A nanobody against Protein ECT2, one change at a time

The target is Protein ECT2 from jawed vertebrates, and the binder is a nanobody.

Target sequence: MHHHHHHSSGRENLYFQGVPPFQDCILSFLGFSDEEKTNMEEMTEMQGGKYLPLGDERCTHLVVEENIVKDLPFEPSKKLYVVKQEWFWGSIQMDARAGETMYLYEKANTPE

Starting nanobody, numbered straight along the chain: EVQLVESGGGLVQAGGSLRLSCVASGIIVEITPLAWYRQPPGNERDWVATIYGGLTRYADSVKGRFTVSRDNAKNTLYLQMNSLEPEDTATYYCWDPSRRIWGQGTLVTVSS

Computed backbone of the complex, before any changes:
Amino acid sequence: MHHHHHHSSGRENLYFQGVPPFQDCILSFLGFSDEEKTNMEEMTEMQGGKYLPLGDERCTHLVVEENIVKDLPFEPSKKLYVVKQEWFWGSIQMDARAGETMYLYEKANTPE
Amino acid sequence: EVQLVESGGGLVQAGGSLRLSCVASGIIVEITPLAWYRQPPGNERDWVATIYGGLTRYADSVKGRFTVSRDNAKNTLYLQMNSLEPEDTATYYCWDPSRRIWGQGTLVTVSS
Repeated sequence: MHHHHHHSSGRENLYFQGVPPFQDCILSFLGFSDEEKTNMEEMTEMQGGKYLPLGDERCTHLVVEENIVKDLPFEPSKKLYVVKQEWFWGSIQMDARAGETMYLYEKANTPE
Repeated sequence: EVQLVESGGGLVQAGGSLRLSCVASGIIVEITPLAWYRQPPGNERDWVATIYGGLTRYADSVKGRFTVSRDNAKNTLYLQMNSLEPEDTATYYCWDPSRRIWGQGTLVTVSS
């Protein structure tokens, strides 16, 4: 079954490879300096994800530096994962999306 | 148990060079995202560089002067610092962000 058509040349460069760590993830960041955030945003794209500004409702994850962030500047929706940076770097290290529940930001981001 | 131990700090004249080492145990440097940070006296800790695999990123203030490298056989991360300036005076730390582990730090003093 030809998939559809003319694939350009290289046979199936990723064709149907394994899933990058941040595929389908849209990240935002809180508690990082501008240079740190830029580095993490570049890593996000390299790992198959996207990023948007803090508070954008399309974000799937908010990555926080827990040593800096004592309170969130908004109430996160139930659909937003608010995670410590260990989730981000751990996913990169293992080359797979880490389970968010092991890395949730303190009680401030979980309902009771 | 994971430990990061920095060494190689000291007093150096402006324009000079110095190489810092970070010896790791309990993790494998080759496959772990690692970073260098520095804390100037009386200031917050600043990101300096990150290495993962063959990819390195640097803060703008050190690009072209600092280089991160590894010796996988010694499980050691290095920071080569050239063209040092008084503004580079700081305690330098090795950091494993996926595990949130800091080394003890090594002091670099650059005199004019």

Nothing here has been measured in a laboratory: the structures are computed, and each effect on binding is called from how well a structure prediction model rates the interface.

The first variant changes proline 33 to valine, in the first binding loop (CDR1) of the nanobody. Predicted binding is much stronger. In the starting design, Pro33 rests against the target's Trp89 and Gln93. Val33 keeps both neighbors and adds a hydrogen bond from its own backbone to Gln93. Other contacts shift as well: the binder's Thr32 and Arg99 each give up a hydrogen bond to Gln93, while its Arg57 gains one to the target's Asn39 and settles against Glu42. A likely reason for the gain is that valine's backbone is freer to hydrogen bond than proline's. Val33 is carried forward, and this becomes the best design so far.

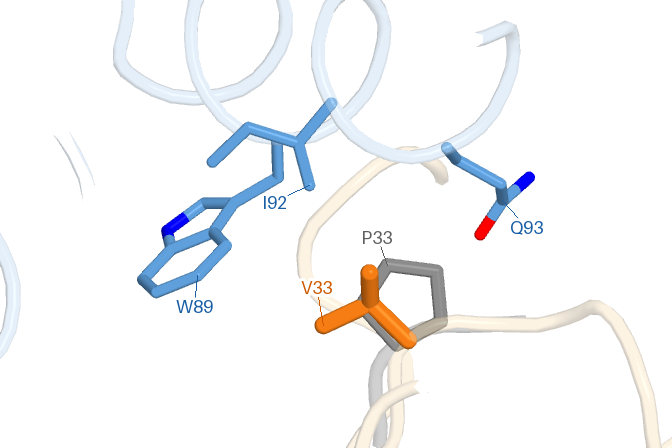
Proline 33 to valine, with the old side chain in gray, the new one in orange and the target's Trp89, Ile92 and Gln93 in blue. Each close-up shows one of several predicted models, with close polar atoms joined by dashes; the description keeps to bonds found in a majority of the models.

The next variant makes two changes in the third binding loop (CDR3), serine 98 to glycine and arginine 100 to leucine. The model considers it far less likely to bind than the best design so far. Before the changes, Ser98 touches the target's Trp89 and hydrogen bonds to Gln93, while Arg100 forms salt bridges with three acidic target residues, Glu65, Glu66 and Glu86. Afterward the model cannot place either new residue with confidence, so no new contacts can be read. Leucine has no charge to offer those acids, which probably matters, but the two changes came together and their shares cannot be separated. Neither is kept.

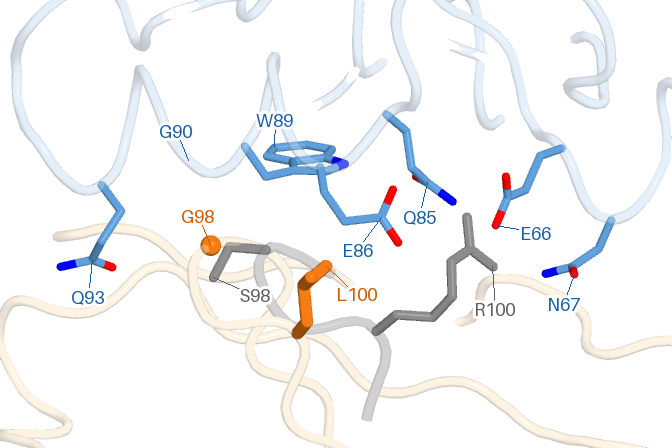
Serine 98 to glycine and arginine 100 to leucine, near the target's Glu66, Asn67, Gln85, Glu86, Trp89, Gly90 and Gln93.

A gentler change at the same position, arginine 100 to lysine, is now tried alone. It too is predicted to weaken binding greatly. Lys100 still forms salt bridges with the target's Glu66 and Glu86 and still lies against Glu86, but the bridge to Glu65 is gone. Farther off, the binder's Leu55 loses its contact with the target's Met43, and Ser98 loses its hydrogen bond to Gln93. Because lysine is also positively charged, charge by itself appears not to be enough here. The contacts that remain make so large a drop hard to explain fully. Arg100 stays.

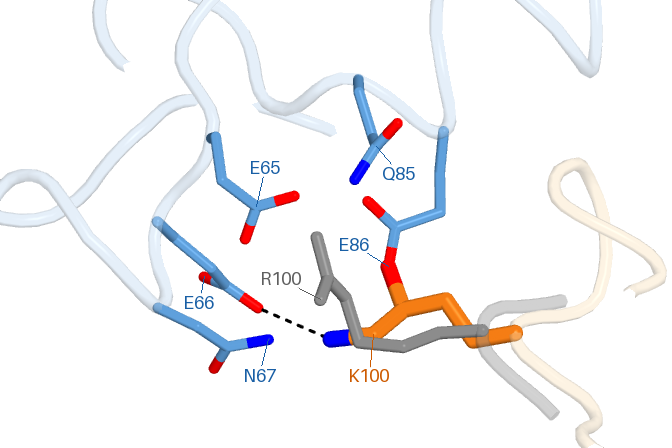
Arginine 100 to lysine, near the target's Glu65, Glu66, Asn67, Gln85 and Glu86.

The fourth variant pairs leucine 55 to methionine, in the second binding loop (CDR2), with serine 98 to valine in CDR3. Predicted binding is stronger, a plain gain. Leu55 touches the target's Met43 and Met46, whereas Met55 keeps only Met46. At position 98, the hydrogen bond to Gln93 disappears, and Val98 rests on both Trp89 and Gly90, where Ser98 had touched only Trp89. Thr32 also loses its contact with Gln93. A nonpolar valine may suit the broad aromatic face of Trp89 better than a polar serine does, though the pair was never split to test this. Both changes are carried forward in the new best design so far.

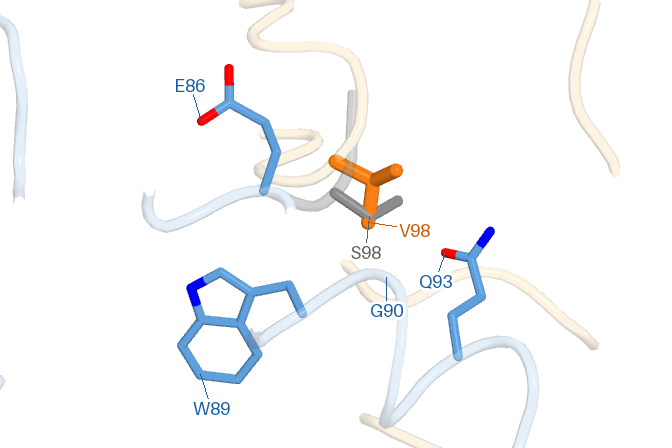
Serine 98 to valine, near the target's Glu86, Trp89, Gly90 and Gln93.

Next come threonine 32 to serine in CDR1 and arginine 99 to glutamine in CDR3. Predicted binding is essentially unchanged. Both original residues make only slight contact with the target's Gln93. Ser32 touches it just as lightly, and Gln99 has no lasting contact with the target, while the neighboring Val98 picks up a contact with Gln93. With so little at stake in either place, a flat result is unsurprising. The best design so far stands, with Thr32 and Arg99 in place.

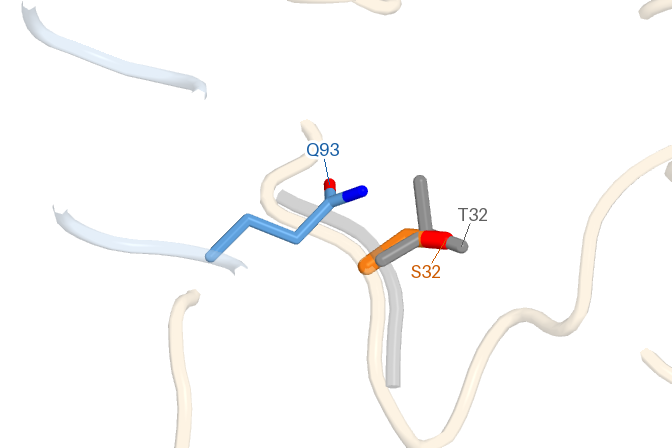
Threonine 32 to serine, near the target's Gln93.

In the following variant, proline 97 becomes threonine and arginine 100 becomes asparagine, both in CDR3. By the model, this design is far less likely to bind. Thr97 still sits against the target's Trp89, as Pro97 did. In the current design Arg100 pairs with Glu86 alone, through a salt bridge and close contact; Asn100 stays beside Glu86 but offers a hydrogen bond instead. Two contacts even appear nearby, from the binder's Trp95 to Gln85 and from Val98 to Gln93. The loss of arginine's positive charge next to an acid is a reasonable suspect, although the threonine may share the blame. Both changes are dropped.

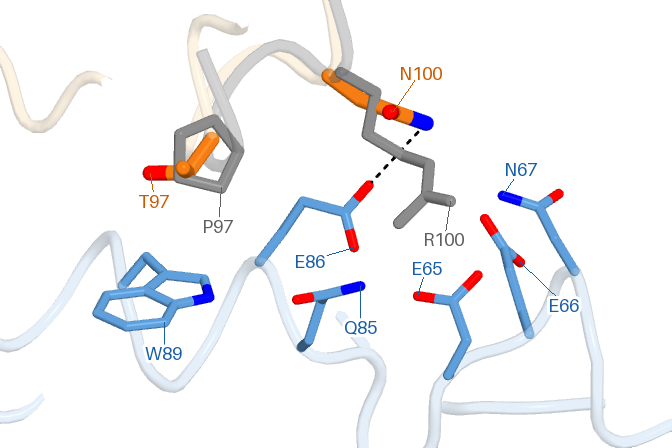
Proline 97 to threonine and arginine 100 to asparagine, near the target's Glu65, Glu66, Asn67, Gln85, Glu86 and Trp89.

Arginine 57 to lysine is a single change in CDR2. It is predicted to weaken binding, plainly but not drastically. Arg57 does several jobs at once: it hydrogen bonds to the target's Asn39, forms a salt bridge with Glu42 and lies against Met43. Lys57 keeps the salt bridge and its contact with Asn39, but loses the hydrogen bond and the touch on Met43. Arginine's larger, more polar end group probably serves this mixed patch better than lysine's single charged tip. Arg57 is retained.

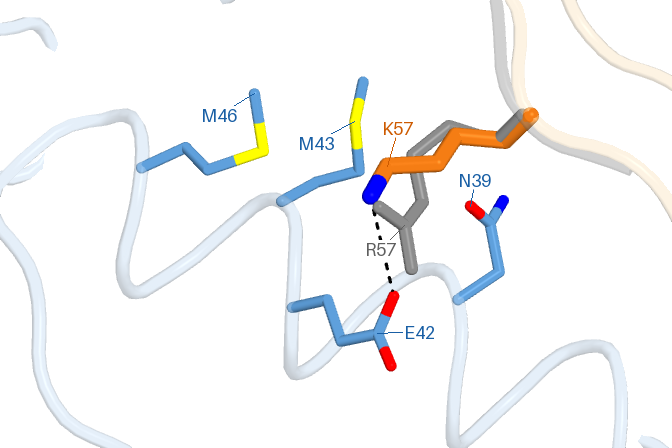
Arginine 57 to lysine, near the target's Asn39, Glu42, Met43 and Met46.

The eighth variant combines valine 33 to proline, which restores the starting residue, with arginine 100 to lysine. Predicted binding is much weaker. Pro33 keeps its contacts with the target's Trp89 and Gln93 but loses the backbone hydrogen bond to Gln93, and hydrogen bonds from Thr32 and Arg99 to Gln93 return. Lys100 forms salt bridges with both Glu66 and Glu86, one more than Arg100 has in this design. A simple tally of contacts therefore does not explain the drop. The result does agree with the earlier single changes, in which valine was favored at 33 and arginine at 100. The best design so far keeps both.

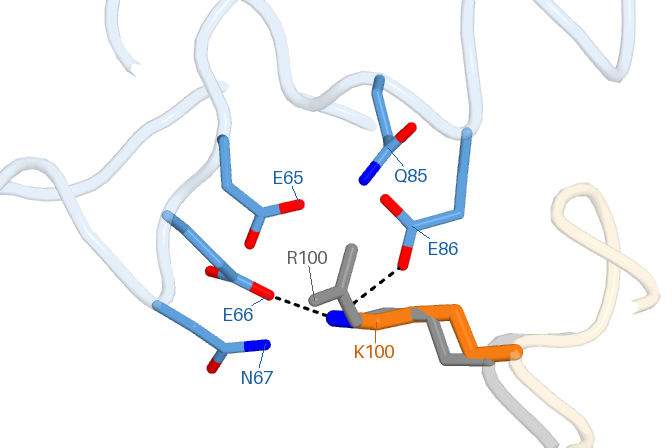
Arginine 100 to lysine, near the target's Glu65, Glu66, Asn67, Gln85 and Glu86.

Two more CDR3 changes follow together, valine 98 to leucine and arginine 100 to methionine. The model again expects much weaker binding. Leu98 keeps its contact with the target's Gly90 but no longer meets Trp89, and Met100 still lies against Glu86 without the salt bridge. Small contacts gained by Thr32 with Gln93 and by Trp95 with Gln85 do not make up for this in the prediction. Methionine is uncharged and cannot pair with an acid, a likely part of the loss, but leucine's share is unknown. Neither change is adopted.

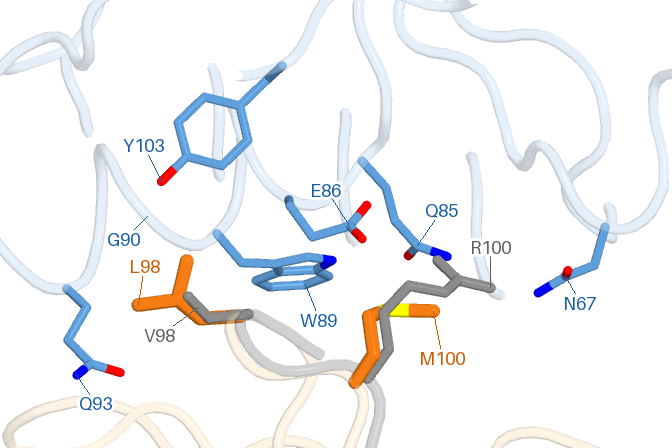
Valine 98 to leucine and arginine 100 to methionine, near the target's Asn67, Gln85, Glu86, Trp89, Gly90, Gln93 and Tyr103.

Threonine 32 to glutamine, in CDR1, stands alone. Predicted binding falls sharply, even though Thr32 makes only faint contact with the target's Gln93. The model does not place Gln32 with any confidence, so its contacts cannot explain the result. One possibility is that the longer side chain is hard to accommodate where a small one fits. Thr32 remains.

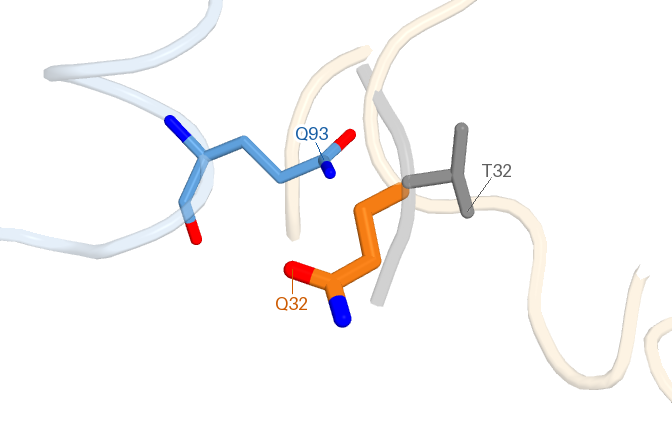
Threonine 32 to glutamine, near the target's Gln93.

In CDR2, glycine 53 is changed to lysine and methionine 55 to glycine. The variant is more likely to bind, by the model, and the improvement is clear. Gly53 had no lasting contact with the target, and Lys53 now just reaches Asp95. Met55 had rested on Met46, and Gly55 touches nothing steadily. A positive lysine near a negative aspartate is a sensible pairing, and the lost contact with Met46 seems affordable, but the two effects cannot be told apart. Both changes are carried forward, giving a new best design so far.

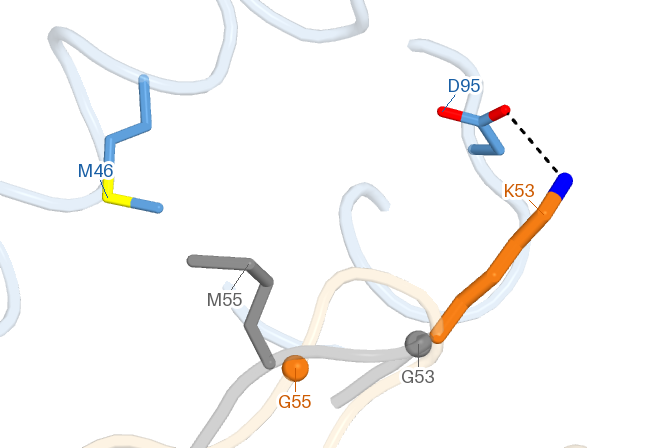
Glycine 53 to lysine and methionine 55 to glycine, near the target's Met46 and Asp95.

Tyrosine 52 to histidine is then combined with arginine 57 to lysine, again in CDR2. Predicted binding is weaker. Tyr52 lies against the target's Met43 and Ile92, and His52 touches the same two residues. Lys57 once more keeps the salt bridge to Glu42 and the contact with Asn39, while losing the hydrogen bond to Asn39 and the contact with Met43. Thr32 gains a contact with Gln93. Since lysine 57 alone was also predicted to be worse, it may account for much of this result; what histidine adds or costs is unclear. The best design so far is unchanged.

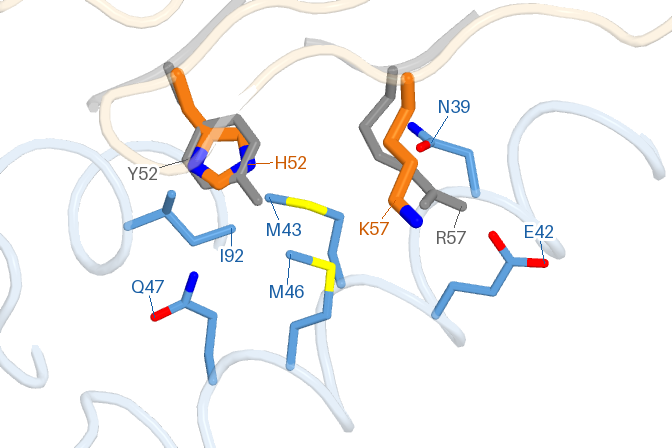
Tyrosine 52 to histidine and arginine 57 to lysine, near the target's Asn39, Glu42, Met43, Met46, Gln47 and Ile92.

The next pair is tyrosine 52 to arginine and arginine 100 to leucine. This is predicted to weaken binding greatly. In the best design so far, Arg100 again bridges to Glu65, Glu66 and Glu86 on the target, and Tyr52 covers Met43 and Ile92. Neither replacement can be positioned reliably by the model. The chemistry looks unfavorable at both sites, with a charge brought to nonpolar neighbors at 52 and a charge removed from beside acids at 100, but the variant does not show which matters more. Both original residues stay.

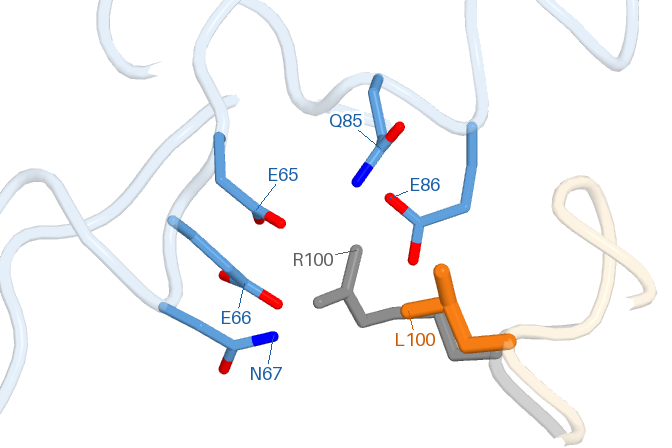
Arginine 100 to leucine, near the target's Glu65, Glu66, Asn67, Gln85 and Glu86.

Isoleucine 31 to phenylalanine, in CDR1, is joined with tyrosine 52 to leucine. The model rates this design as less likely to bind, by a plain margin. Phe31 brushes the target's Gln93 as lightly as Ile31 did. Leu52 still touches Met43 but gives up Ile92. Leucine lacks tyrosine's aromatic ring, which may be part of the cost, though phenylalanine's effect was not tested separately. Neither change goes forward.

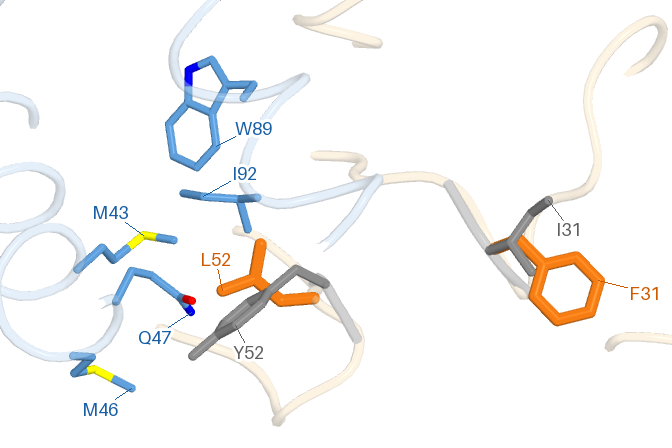
Isoleucine 31 to phenylalanine and tyrosine 52 to leucine, near the target's Met43, Met46, Gln47, Trp89 and Ile92.

Tyrosine 52 to isoleucine comes with arginine 99 to serine. Predicted binding is weaker once more. Ile52 touches both Met43 and Ile92, just as Tyr52 does, so the list of neighbors at this position does not reveal a cause. Ser99 loses the faint contact that Arg99 had with Gln93, Val98 loses its contact with Gly90, and Thr32 gains one with Gln93. Isoleucine, too, lacks an aromatic ring, which may count against it. Tyr52 and Arg99 are kept.

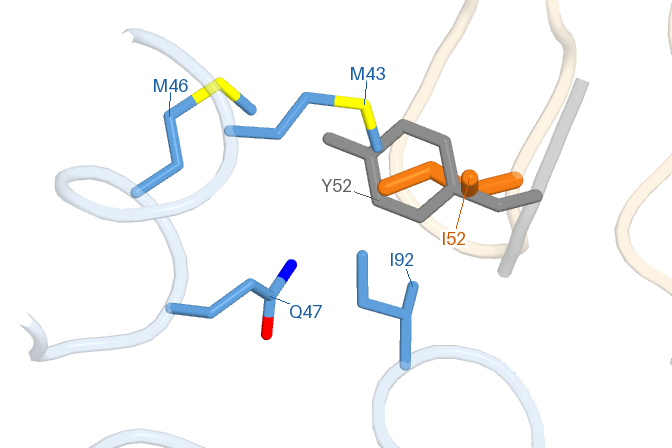
Tyrosine 52 to isoleucine, near the target's Met43, Met46, Gln47 and Ile92.

Threonine 32 to leucine and proline 97 to isoleucine are tried together. Predicted binding is much weaker. Leu32 touches Gln93 as slightly as Thr32 did. Ile97 remains against the target's Trp89 and even adds a contact with Gln85, while Arg100 loses its salt bridge to Glu65. These modest shifts do not fully explain so large a fall, and the two changes cannot be separated. The best design so far holds its place.

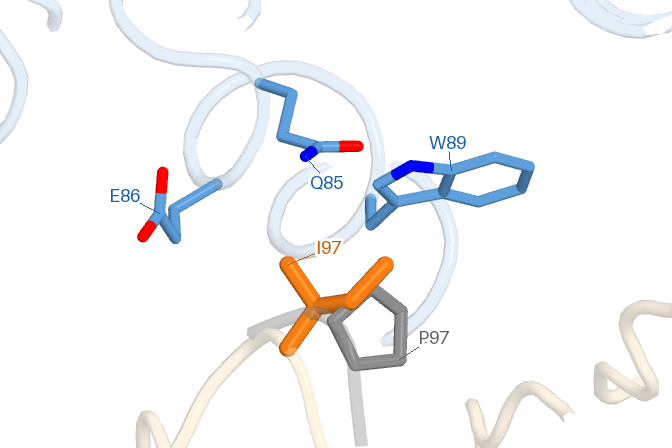
Proline 97 to isoleucine, near the target's Gln85, Glu86 and Trp89.

Tyrosine 52 to arginine is paired with proline 97 to isoleucine. By the model, the result is far less likely to bind. Tyr52 had covered Met43 and Ile92, and Pro97 had rested on Trp89; neither new residue is given a trustworthy position. A charged arginine is a poor match for the nonpolar Met43 and Ile92, which may contribute, but isoleucine 97 could be involved as well. Neither change is kept.

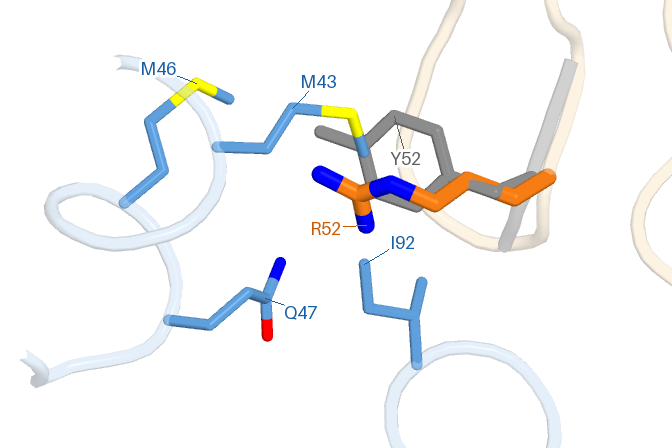
Tyrosine 52 to arginine, with the variant laid onto the earlier design's pose, near the target's Met43, Met46, Gln47 and Ile92.

The best design overall is therefore the one that gained lysine 53 and glycine 55. It differs from the start at four positions: valine 33, lysine 53, glycine 55 and valine 98. Its predicted binding is much stronger than that of the starting design, and the model is confident of its interface.

Final nanobody: EVQLVESGGGLVQAGGSLRLSCVASGIIVEITVLAWYRQPPGNERDWVATIYKGGTRYADSVKGRFTVSRDNAKNTLYLQMNSLEPEDTATYYCWDPVRRIWGQGTLVTVSS

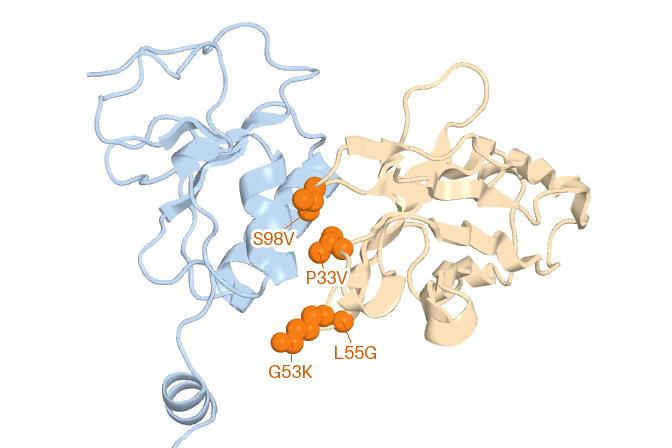
The whole final complex, with the target in pale blue, the nanobody in pale orange and the side chains that differ from the start as orange spheres.

Taken together, the predictions favor a binder that meets this target in three ways. First, the acidic cluster of Glu65, Glu66 and Glu86 wants arginine at position 100. Lysine was much worse there on its own, and every variant with an uncharged residue at 100 was also much worse, though always alongside another change. Second, the target's Trp89 and Gln93 favor compact, largely nonpolar neighbors: valine at 33, which also supplies a backbone hydrogen bond, proline at 97 and probably valine at 98. Third, the patch around Asn39, Glu42, Met43 and Ile92 favors arginine at 57, for its charge and its hydrogen bond, and tyrosine at 52.

At the edges, a small residue seems best at 32, where serine was tolerated but glutamine was not. Lysine at 53 may help through Asp95, and position 55 appears not to need a large side chain, but those two lessons rest on paired changes. The framework residues Tyr37, Trp47 and Asp60 also meet the target, near Glu35, Glu36 and Asn39, and were never varied. Asp60 hydrogen bonds through its backbone to Glu35, yet its negative charge lies close to that acid, so its net value is an open question.

What the predictions advise against is removing the positive charge at 100, treating lysine as an equal substitute for arginine at 57 or 100, placing a charge at 52, or enlarging residue 32. They also carry a broader caution: several variants kept most of their contacts and were still predicted to bind much less well, so a list of contacts is a guide to this interface, not a full account of it.